Q: The target is an acyltransferase from Actinomycetes, or possibly one domain of it: MKIKSKRSLRMHEFSVIDDDCYIDARSTKGVHLMEASRLGKRGILTTTSKLSLVGVGFRLGARSGVGDYFHIGCSGGVDIGSDVIIGPYLTIHSQEHLYADRDIPIRQQGTRQQEVTIANDCWLGARVTLLAGTSLGPRTIVAAGAVVSGTHAGNEILGGIPAKKIRSI

The starting minibinder is: SNEEREAERRFWQFARRLVAVYREASRYYEQGDRAGAQRVVQEAMQALEREFGGTDDKDLYNLLRSEILFMMEEFQ

In silico complex, binder last:
Amino acid sequence: MKIKSKRSLRMHEFSVIDDDCYIDARSTKGVHLMEASRLGKRGILTTTSKLSLVGVGFRLGARSGVGDYFHIGCSGGVDIGSDVIIGPYLTIHSQEHLYADRDIPIRQQGTRQQEVTIANDCWLGARVTLLAGTSLGPRTIVAAGAVVSGTHAGNEILGGIPAKKIRSI
Amino acid sequence: SNEEREAERRFWQFARRLVAVYREASRYYEQGDRAGAQRVVQEAMQALEREFGGTDDKDLYNLLRSEILFMMEEFQ
Repeated sequence: MKIKSKRSLRMHEFSVIDDDCYIDARSTKGVHLMEASRLGKRGILTTTSKLSLVGVGFRLGARSGVGDYFHIGCSGGVDIGSDVIIGPYLTIHSQEHLYADRDIPIRQQGTRQQEVTIANDCWLGARVTLLAGTSLGPRTIVAAGAVVSGTHAGNEILGGIPAKKIRSI
Repeated sequence: SNEEREAERRFWQFARRLVAVYREASRYYEQGDRAGAQRVVQEAMQALEREFGGTDDKDLYNLLRSEILFMMEEFQ
């Protein structure tokens, strides 16, 4: 296990980080694992997008779990509510490259940081990807393998690439 | 309806069980016990069929089934 900037990591009662994780907690809001929350083994959580740019941070709500092999980029902020179940191989991007200028290579157009939020009582299957700015309302189910963007009101099942509402629940 | 709420409760309870199934299978697999990992996942598929095989709600069944199929491929 490797943890950078440990003083910015707050672990509440019964929270767990499983084996062999890499966690960079250097962030303006810190990395917070609330009561009885869990990060699976061999995940990567990064808070800084560049050496000179401090990222926003990460919160995992009470009793929520993230499966093994996650890759969570928290430079734009990631806020996960309580009682959330997340399968293995979660990917979260909280920044993206800009590309609107057709006259400039994409690598030269910079990036935009946008928070990703998951409300309480959600279930994300295996290999889900959340793109920057994704907002999942409460009781959202995301089918395995989905790539999600945009704002979703909750009480629904999403699936596919790009993810779409399959039905209400 | 009460029937829909009960089916949803059974679904969430089973989804939580799959978290434990993955952890157990992953432990066997990392210890070199591939057969043990495969047995744990196979038992989960059998449980799914017993508990949800006759369900009218194919979306919930397929969500749970897809998680188990992912595990079967992961722990081959």

A: Every structure and effect described here comes from computational prediction, not from measurement.

Q: The first step changes the binder's Tyr22 to Met, in helix 1. Do we lose predicted affinity?

A: The starting design has no reliable placement on the target, so Tyr22 has no known partners. Yes, predicted affinity falls. The variant finds no settled position either, leaving no contacts to explain the drop. The start remains the running best.

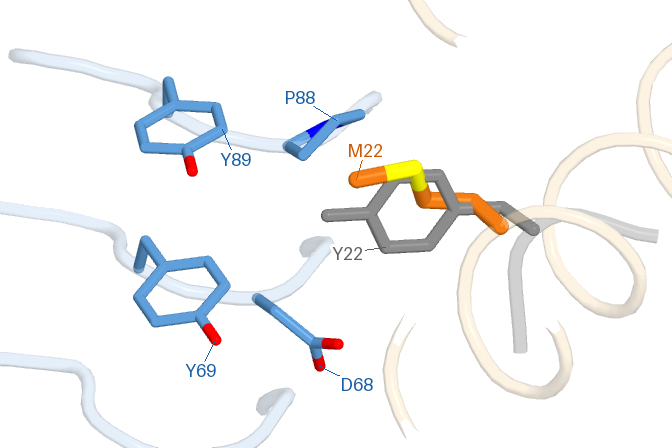
Tyr22 to Met near target Asp68 and Pro88, with the old side chain gray, the new one orange and target residues blue. Here and below, any dashes link polar atoms that lie close in one sampled model; the text follows the consensus of the predictions, so the two can differ.

Q: Is binding predicted to be better with Glu30 to Lys in helix 1 and Glu74 to Trp in helix 3?

A: Neither glutamate has defined contacts yet. No, the prediction is worse, and the placement stays uncertain. Two negative charges give way to a positive charge and a bulky ring, but their effects cannot be separated.

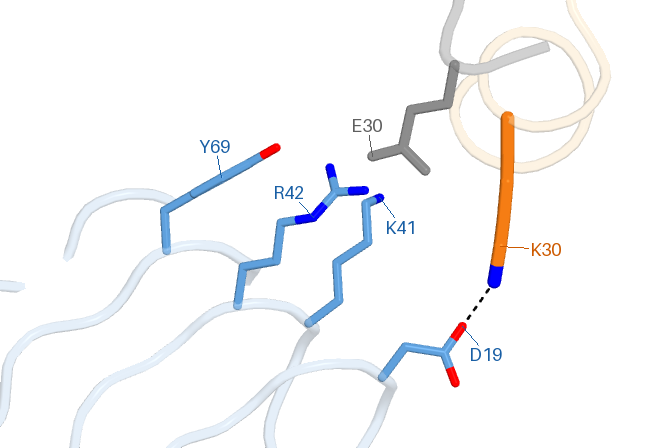
Glu30 to Lys near target Lys41 and Arg42.

Q: Would Ser66 to Gln, in helix 3, be a setback?

A: Ser66 also has no established partner. No, it is a large advance in predicted binding, and the binder now takes a definite position. Gln66 only grazes the target's Ala144, too little to explain the gain, though glutamine's greater tendency to form helix may contribute. This becomes the running best.

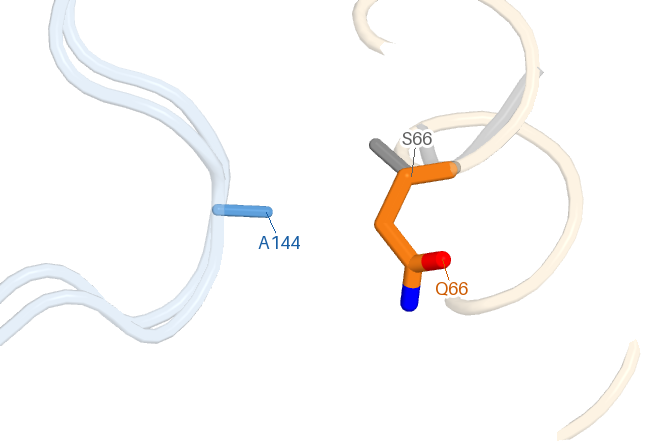
Ser66 to Gln beside target Ala144.

Q: If we change Glu67 to Arg and Phe70 to Tyr, both in helix 3, does predicted affinity drop?

A: Glu67 lies against the target's Trp123 and Gly125 and hydrogen bonds to the backbone of Ala126. Phe70 rests on its Arg127 and Ala144. Yes, predicted affinity falls sharply, and the binder no longer docks reliably. Arginine cannot accept a hydrogen bond as glutamate does, and tyrosine adds a hydroxyl that needs room and a partner. Either could be responsible.

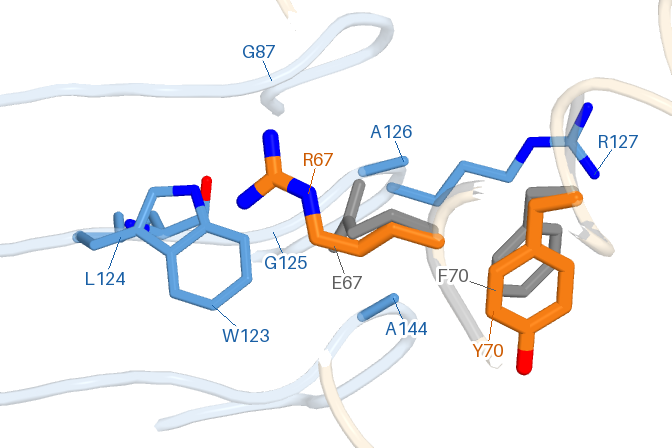
Glu67 to Arg and Phe70 to Tyr, laid onto the earlier pose near target Trp123, Ala126 and Arg127.

Q: Does the binder bind better with Arg23 to Trp, in helix 1?

A: Arg23 sits close to the target's Arg38, positive beside positive. No, predicted binding is much worse, with no dependable placement. Removing a repulsion sounds helpful, but a rigid, bulky ring may suit this charged surface less than flexible arginine does.

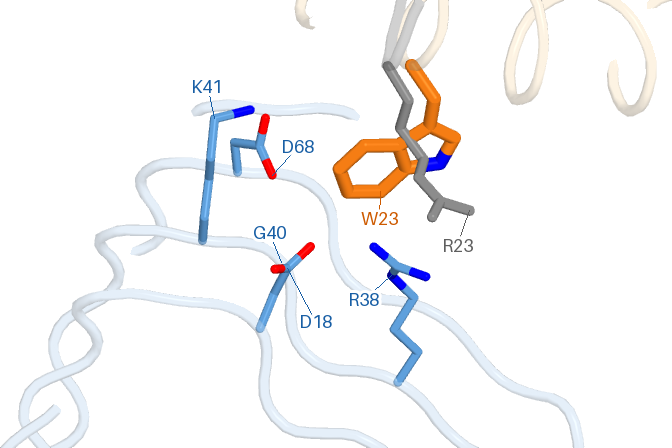
Arg23 to Trp near target Arg38.

Q: Would Glu30 to Ala set the binder back?

A: Glu30 rests against the target's Lys41 and forms salt bridges with Lys41 and Arg42. Yes, predicted binding worsens. Ala30 makes no lasting contact, probably because it has neither the charge nor the reach to engage this positive patch.

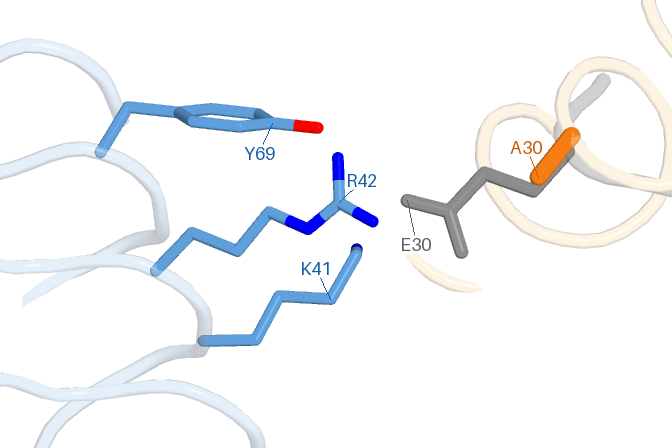
Glu30 to Ala near target Lys41 and Arg42.

Q: Do we lose affinity with Tyr22 to Leu?

A: In the running best, Tyr22 packs against the target's Asp68 and Pro88. Yes, predicted affinity falls steeply, and the placement becomes uncertain. Aromatic rings stack well on proline, and branched leucine probably cannot supply that flat face.

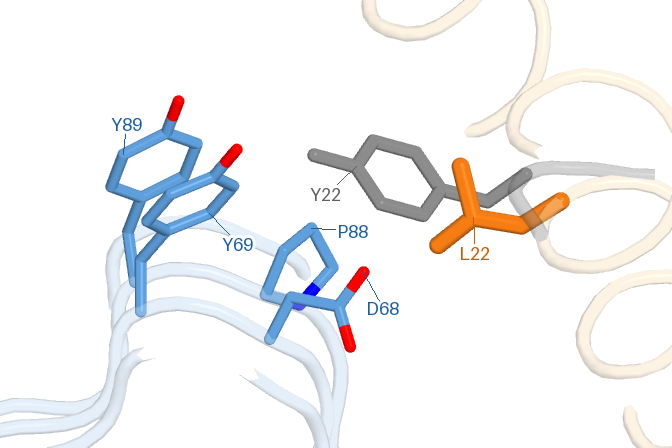
Tyr22 to Leu near target Asp68 and Pro88.

Q: Is binding better with Leu63 to Phe, in helix 3?

A: Leu63 nestles against the target's Ile141, Ala143 and Ile157, a hydrophobic patch. No, it is predicted to be worse. Phe63 keeps Ile141 and Ala143 and reaches Trp123 and Gly125, but loses Ile157. The larger ring seems to fit less well, despite its new neighbors.

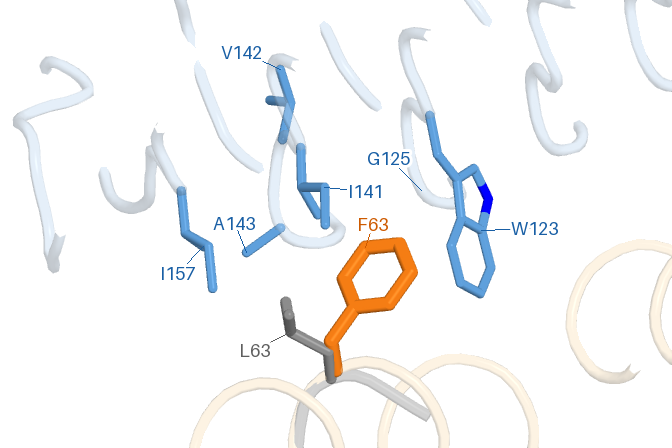
Leu63 to Phe among target Trp123, Ile141, Ala143 and Ile157.

Q: Would Glu4 to Gln, early in helix 1, be a move backward?

A: Glu4 has no persistent contact with the target. No, the prediction moves forward. Gln4 brushes the target's Arg167 and Ser168, while the binder's Asp59 stops packing on Arg167 and its Leu64 leaves Trp123. These shifts offer no clear reason for the gain. The running best now carries Gln4 and Gln66.

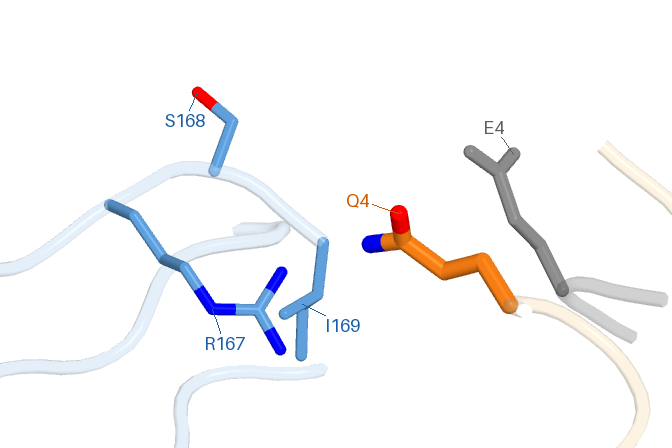
Glu4 to Gln near target Arg167 and Ser168.

Q: If we change Leu60 to Gln, in helix 3, do we lose affinity?

A: Leu60 lightly touches the target's Ile141, Ile157 and Arg167. Yes, predicted affinity falls. Gln60 keeps only a faint contact with Arg167. Binder Asp59 and Leu64 regain their packing, but that does not compensate. Even loose hydrophobic cover over the isoleucines appears useful.

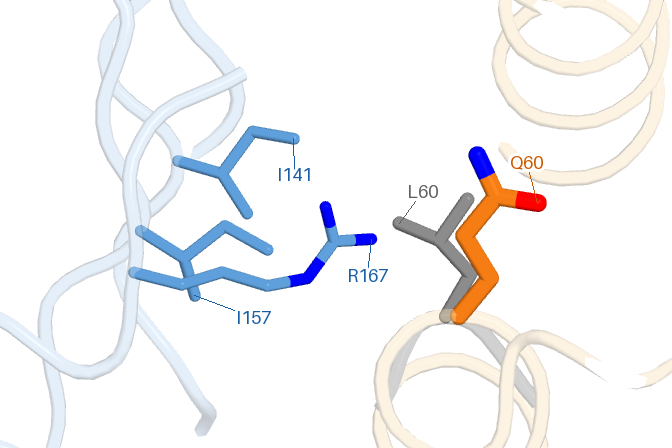
Leu60 to Gln near target Ile141, Ile157 and Arg167.

Q: Does the binder do better with Glu30 to Gln?

A: Glu30 still pairs with the target's Lys41 and Arg42. No, predicted binding is weaker. Gln30 just skims target Lys41 and Tyr69, with no salt bridges, although binder Asp59 and Leu64 again recover their packing. Glutamine is nearly the same shape as glutamate, so the negative charge is probably what matters.

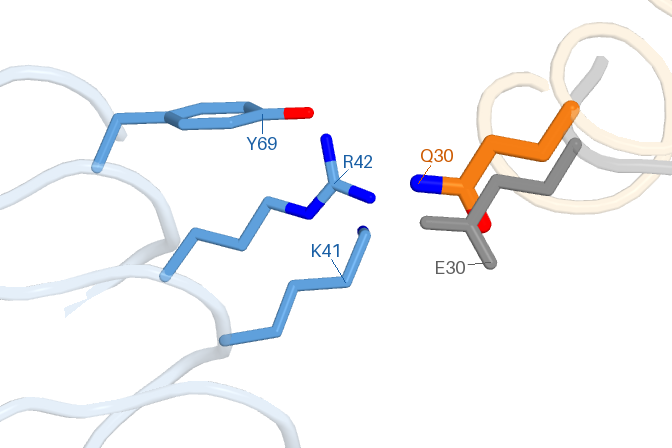
Glu30 to Gln near target Lys41, Arg42 and Tyr69.

Q: Would Ser26 to Glu, in helix 1, be a setback?

A: Ser26 hydrogen bonds to the target's Lys41. Yes, predicted binding worsens greatly, and the binder loses its defined position. An acid beside lysine looks attractive, but glutamate may be too long for the space, or be repelled by the target's nearby Asp68.

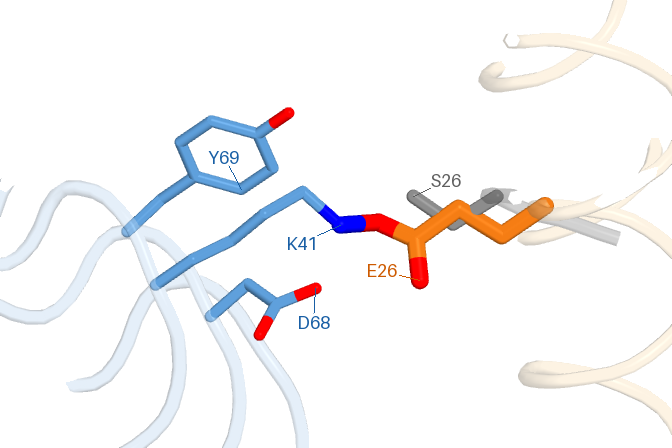
Ser26 to Glu near target Lys41 and Asp68.

Q: Does Tyr22 to Thr cost affinity?

A: The tyrosine lies on the target's Asp68 and Pro88. Yes, predicted affinity drops heavily, with no trustworthy placement. Threonine keeps a hydroxyl but is much shorter and less suited to a helix. Like methionine and leucine, it lacks the ring, the likeliest common cause.

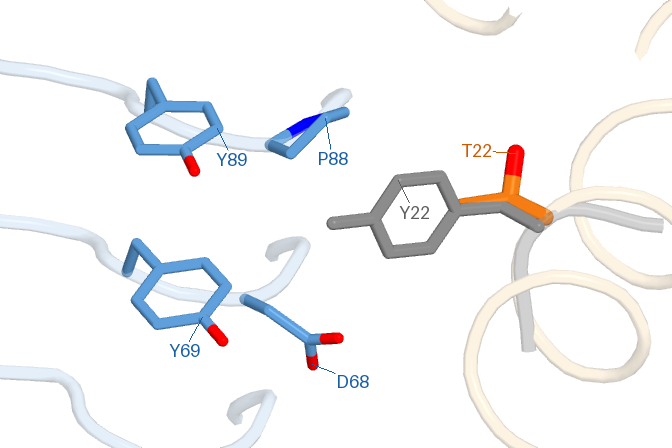
Tyr22 to Thr near target Asp68 and Pro88.

Q: Is the target bound better with Leu63 to Tyr?

A: Leu63 now packs on the target's Trp123 as well as Ile141, Ala143 and Ile157. No, the prediction is far worse, and no clear binding position emerges. Tyrosine shares phenylalanine's bulk and may also bury a hydroxyl among nonpolar groups, which would explain its heavier penalty.

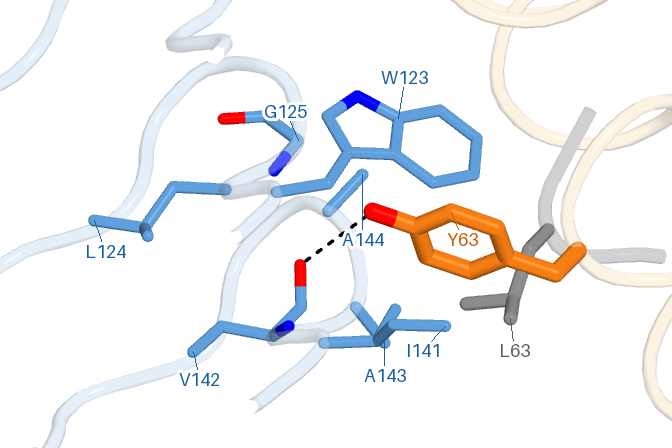
Leu63 to Tyr among target Trp123, Ile141 and Ala143.

Q: Would Trp12 to Arg together with Tyr22 to Thr, both in helix 1, take us backward?

A: Trp12 packs against the target's Ile85, Cys122, Trp123 and Ile141, and Tyr22 against its Asp68 and Pro88. Yes, predicted binding worsens greatly, and the docking is unreliable. A charge probably suits that hydrophobic site poorly, but Thr22 alone already causes a large drop, so the cost of Arg12 is unknown.

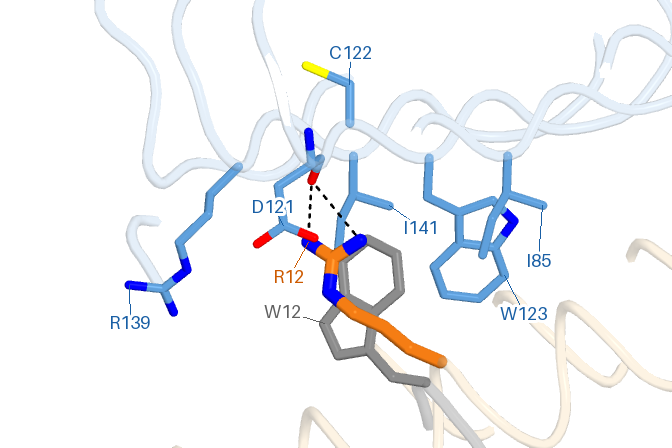
Trp12 to Arg near target Ile85, Cys122, Trp123 and Ile141.

Q: If we change Asp59 to Gln, in helix 3, do we lose affinity?

A: Asp59 forms a salt bridge with the target's Arg167. Yes, predicted affinity falls. Gln59 hydrogen bonds to the same arginine, and binder Leu63 slips off target Ile141. A neutral hydrogen bond seems a weaker anchor than the charge pair.

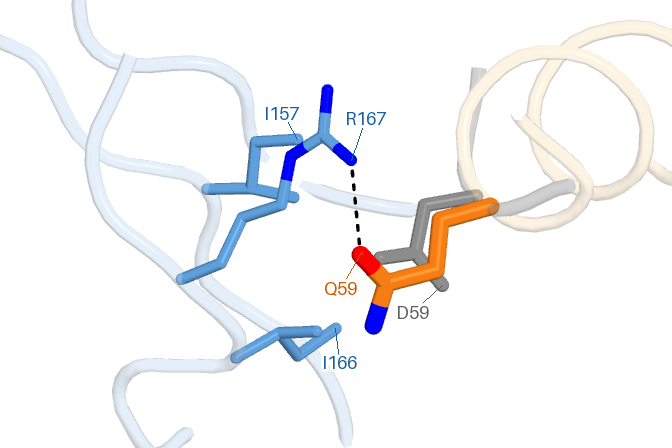
Asp59 to Gln beside target Arg167.

Q: Does the binder bind better with Glu30 to Asp and, in helix 3, Glu73 to Arg?

A: Glu30 bridges to the target's Lys41 and Arg42, while Glu73 has no regular partner. Yes, predicted binding is better. Asp30 keeps only the salt bridge to Lys41, and Arg73 makes no lasting contact. The negative charge at position 30 survives, but the contacts do not explain the gain, and neither substitution can be credited alone. Both join the running best.

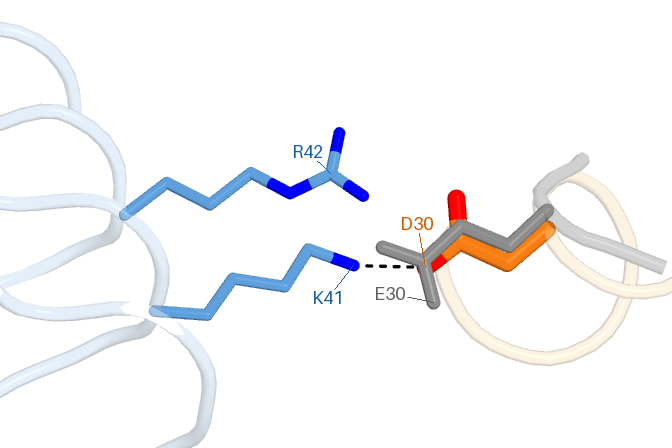
Glu30 to Asp near target Lys41 and Arg42.

Q: On this running best, would Arg23 to Trp be a step backward?

A: Arg23 packs against the target's Arg38 despite their like charges. Yes, predicted binding is again much worse. This time the binder stays docked: Trp23 lies on Arg38, binder Tyr22 gains a hydrogen bond to target Asp68, and binder Leu64 packs on target Trp123. Nothing in these contacts accounts for the loss, but tryptophan fares badly on both backgrounds.

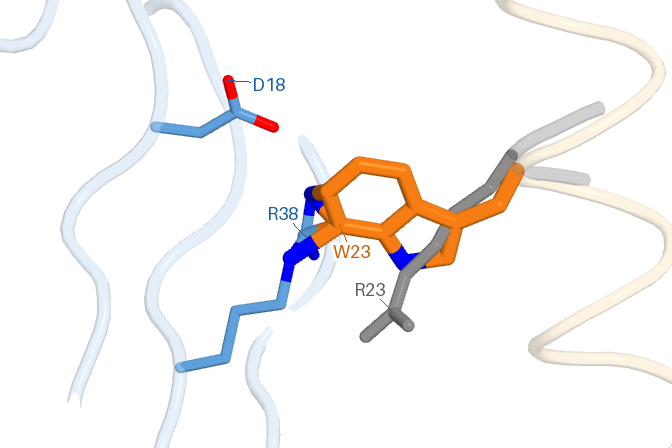
Arg23 to Trp near target Asp18 and Arg38.

Q: Which design is best overall?

A: The one carrying Glu4 to Gln, Glu30 to Asp, Ser66 to Gln and Glu73 to Arg. It is predicted to bind far better than the start, with a confidently modelled interface.

Its sequence is: SNEQREAERRFWQFARRLVAVYREASRYYDQGDRAGAQRVVQEAMQALEREFGGTDDKDLYNLLRQEILFMMREFQ

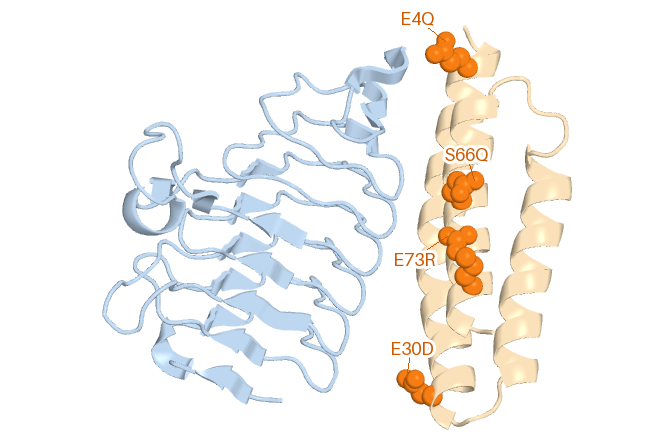
The final complex, with the target pale blue, the binder pale orange and side chains that differ from the start as orange spheres.

Q: What does this target want from a binder?

A: The predictions favor hydrophobic cover around the target's Trp123 and Ile141. Binder Phe11, Trp12, Ala15 and Leu63 supply it, though only position 63 is tested alone, and there leucine beats both aromatic replacements. Nearby position 60 prefers leucine to glutamine. Position 22 favors tyrosine, lying on target Asp68 and Pro88.

Around that core, the predictions favor acids facing the target's positive residues: binder position 30 toward Lys41, and Asp59 toward Arg167. Binder Asp57 also pairs with Arg167, and Glu8 with Arg139, though neither is varied. Position 26 does better with small serine than with glutamate.

Along helix 3, Glu67 hydrogen bonds to the backbone of target Ala126, Phe70 packs on Pro88, Tyr89, Ala126 and Arg127, and Glu74 hydrogen bonds to Tyr89. All three look worth keeping, although they are changed only in paired substitutions. Gln66 and Gln4 are favored too, for reasons their slight contacts do not reveal.

The predictions argue against neutralizing the acids at 30 and 59, removing the ring at 22, or adding bulk at 23, 26 or 63, even where an apparent repulsion or a possible new contact invites it.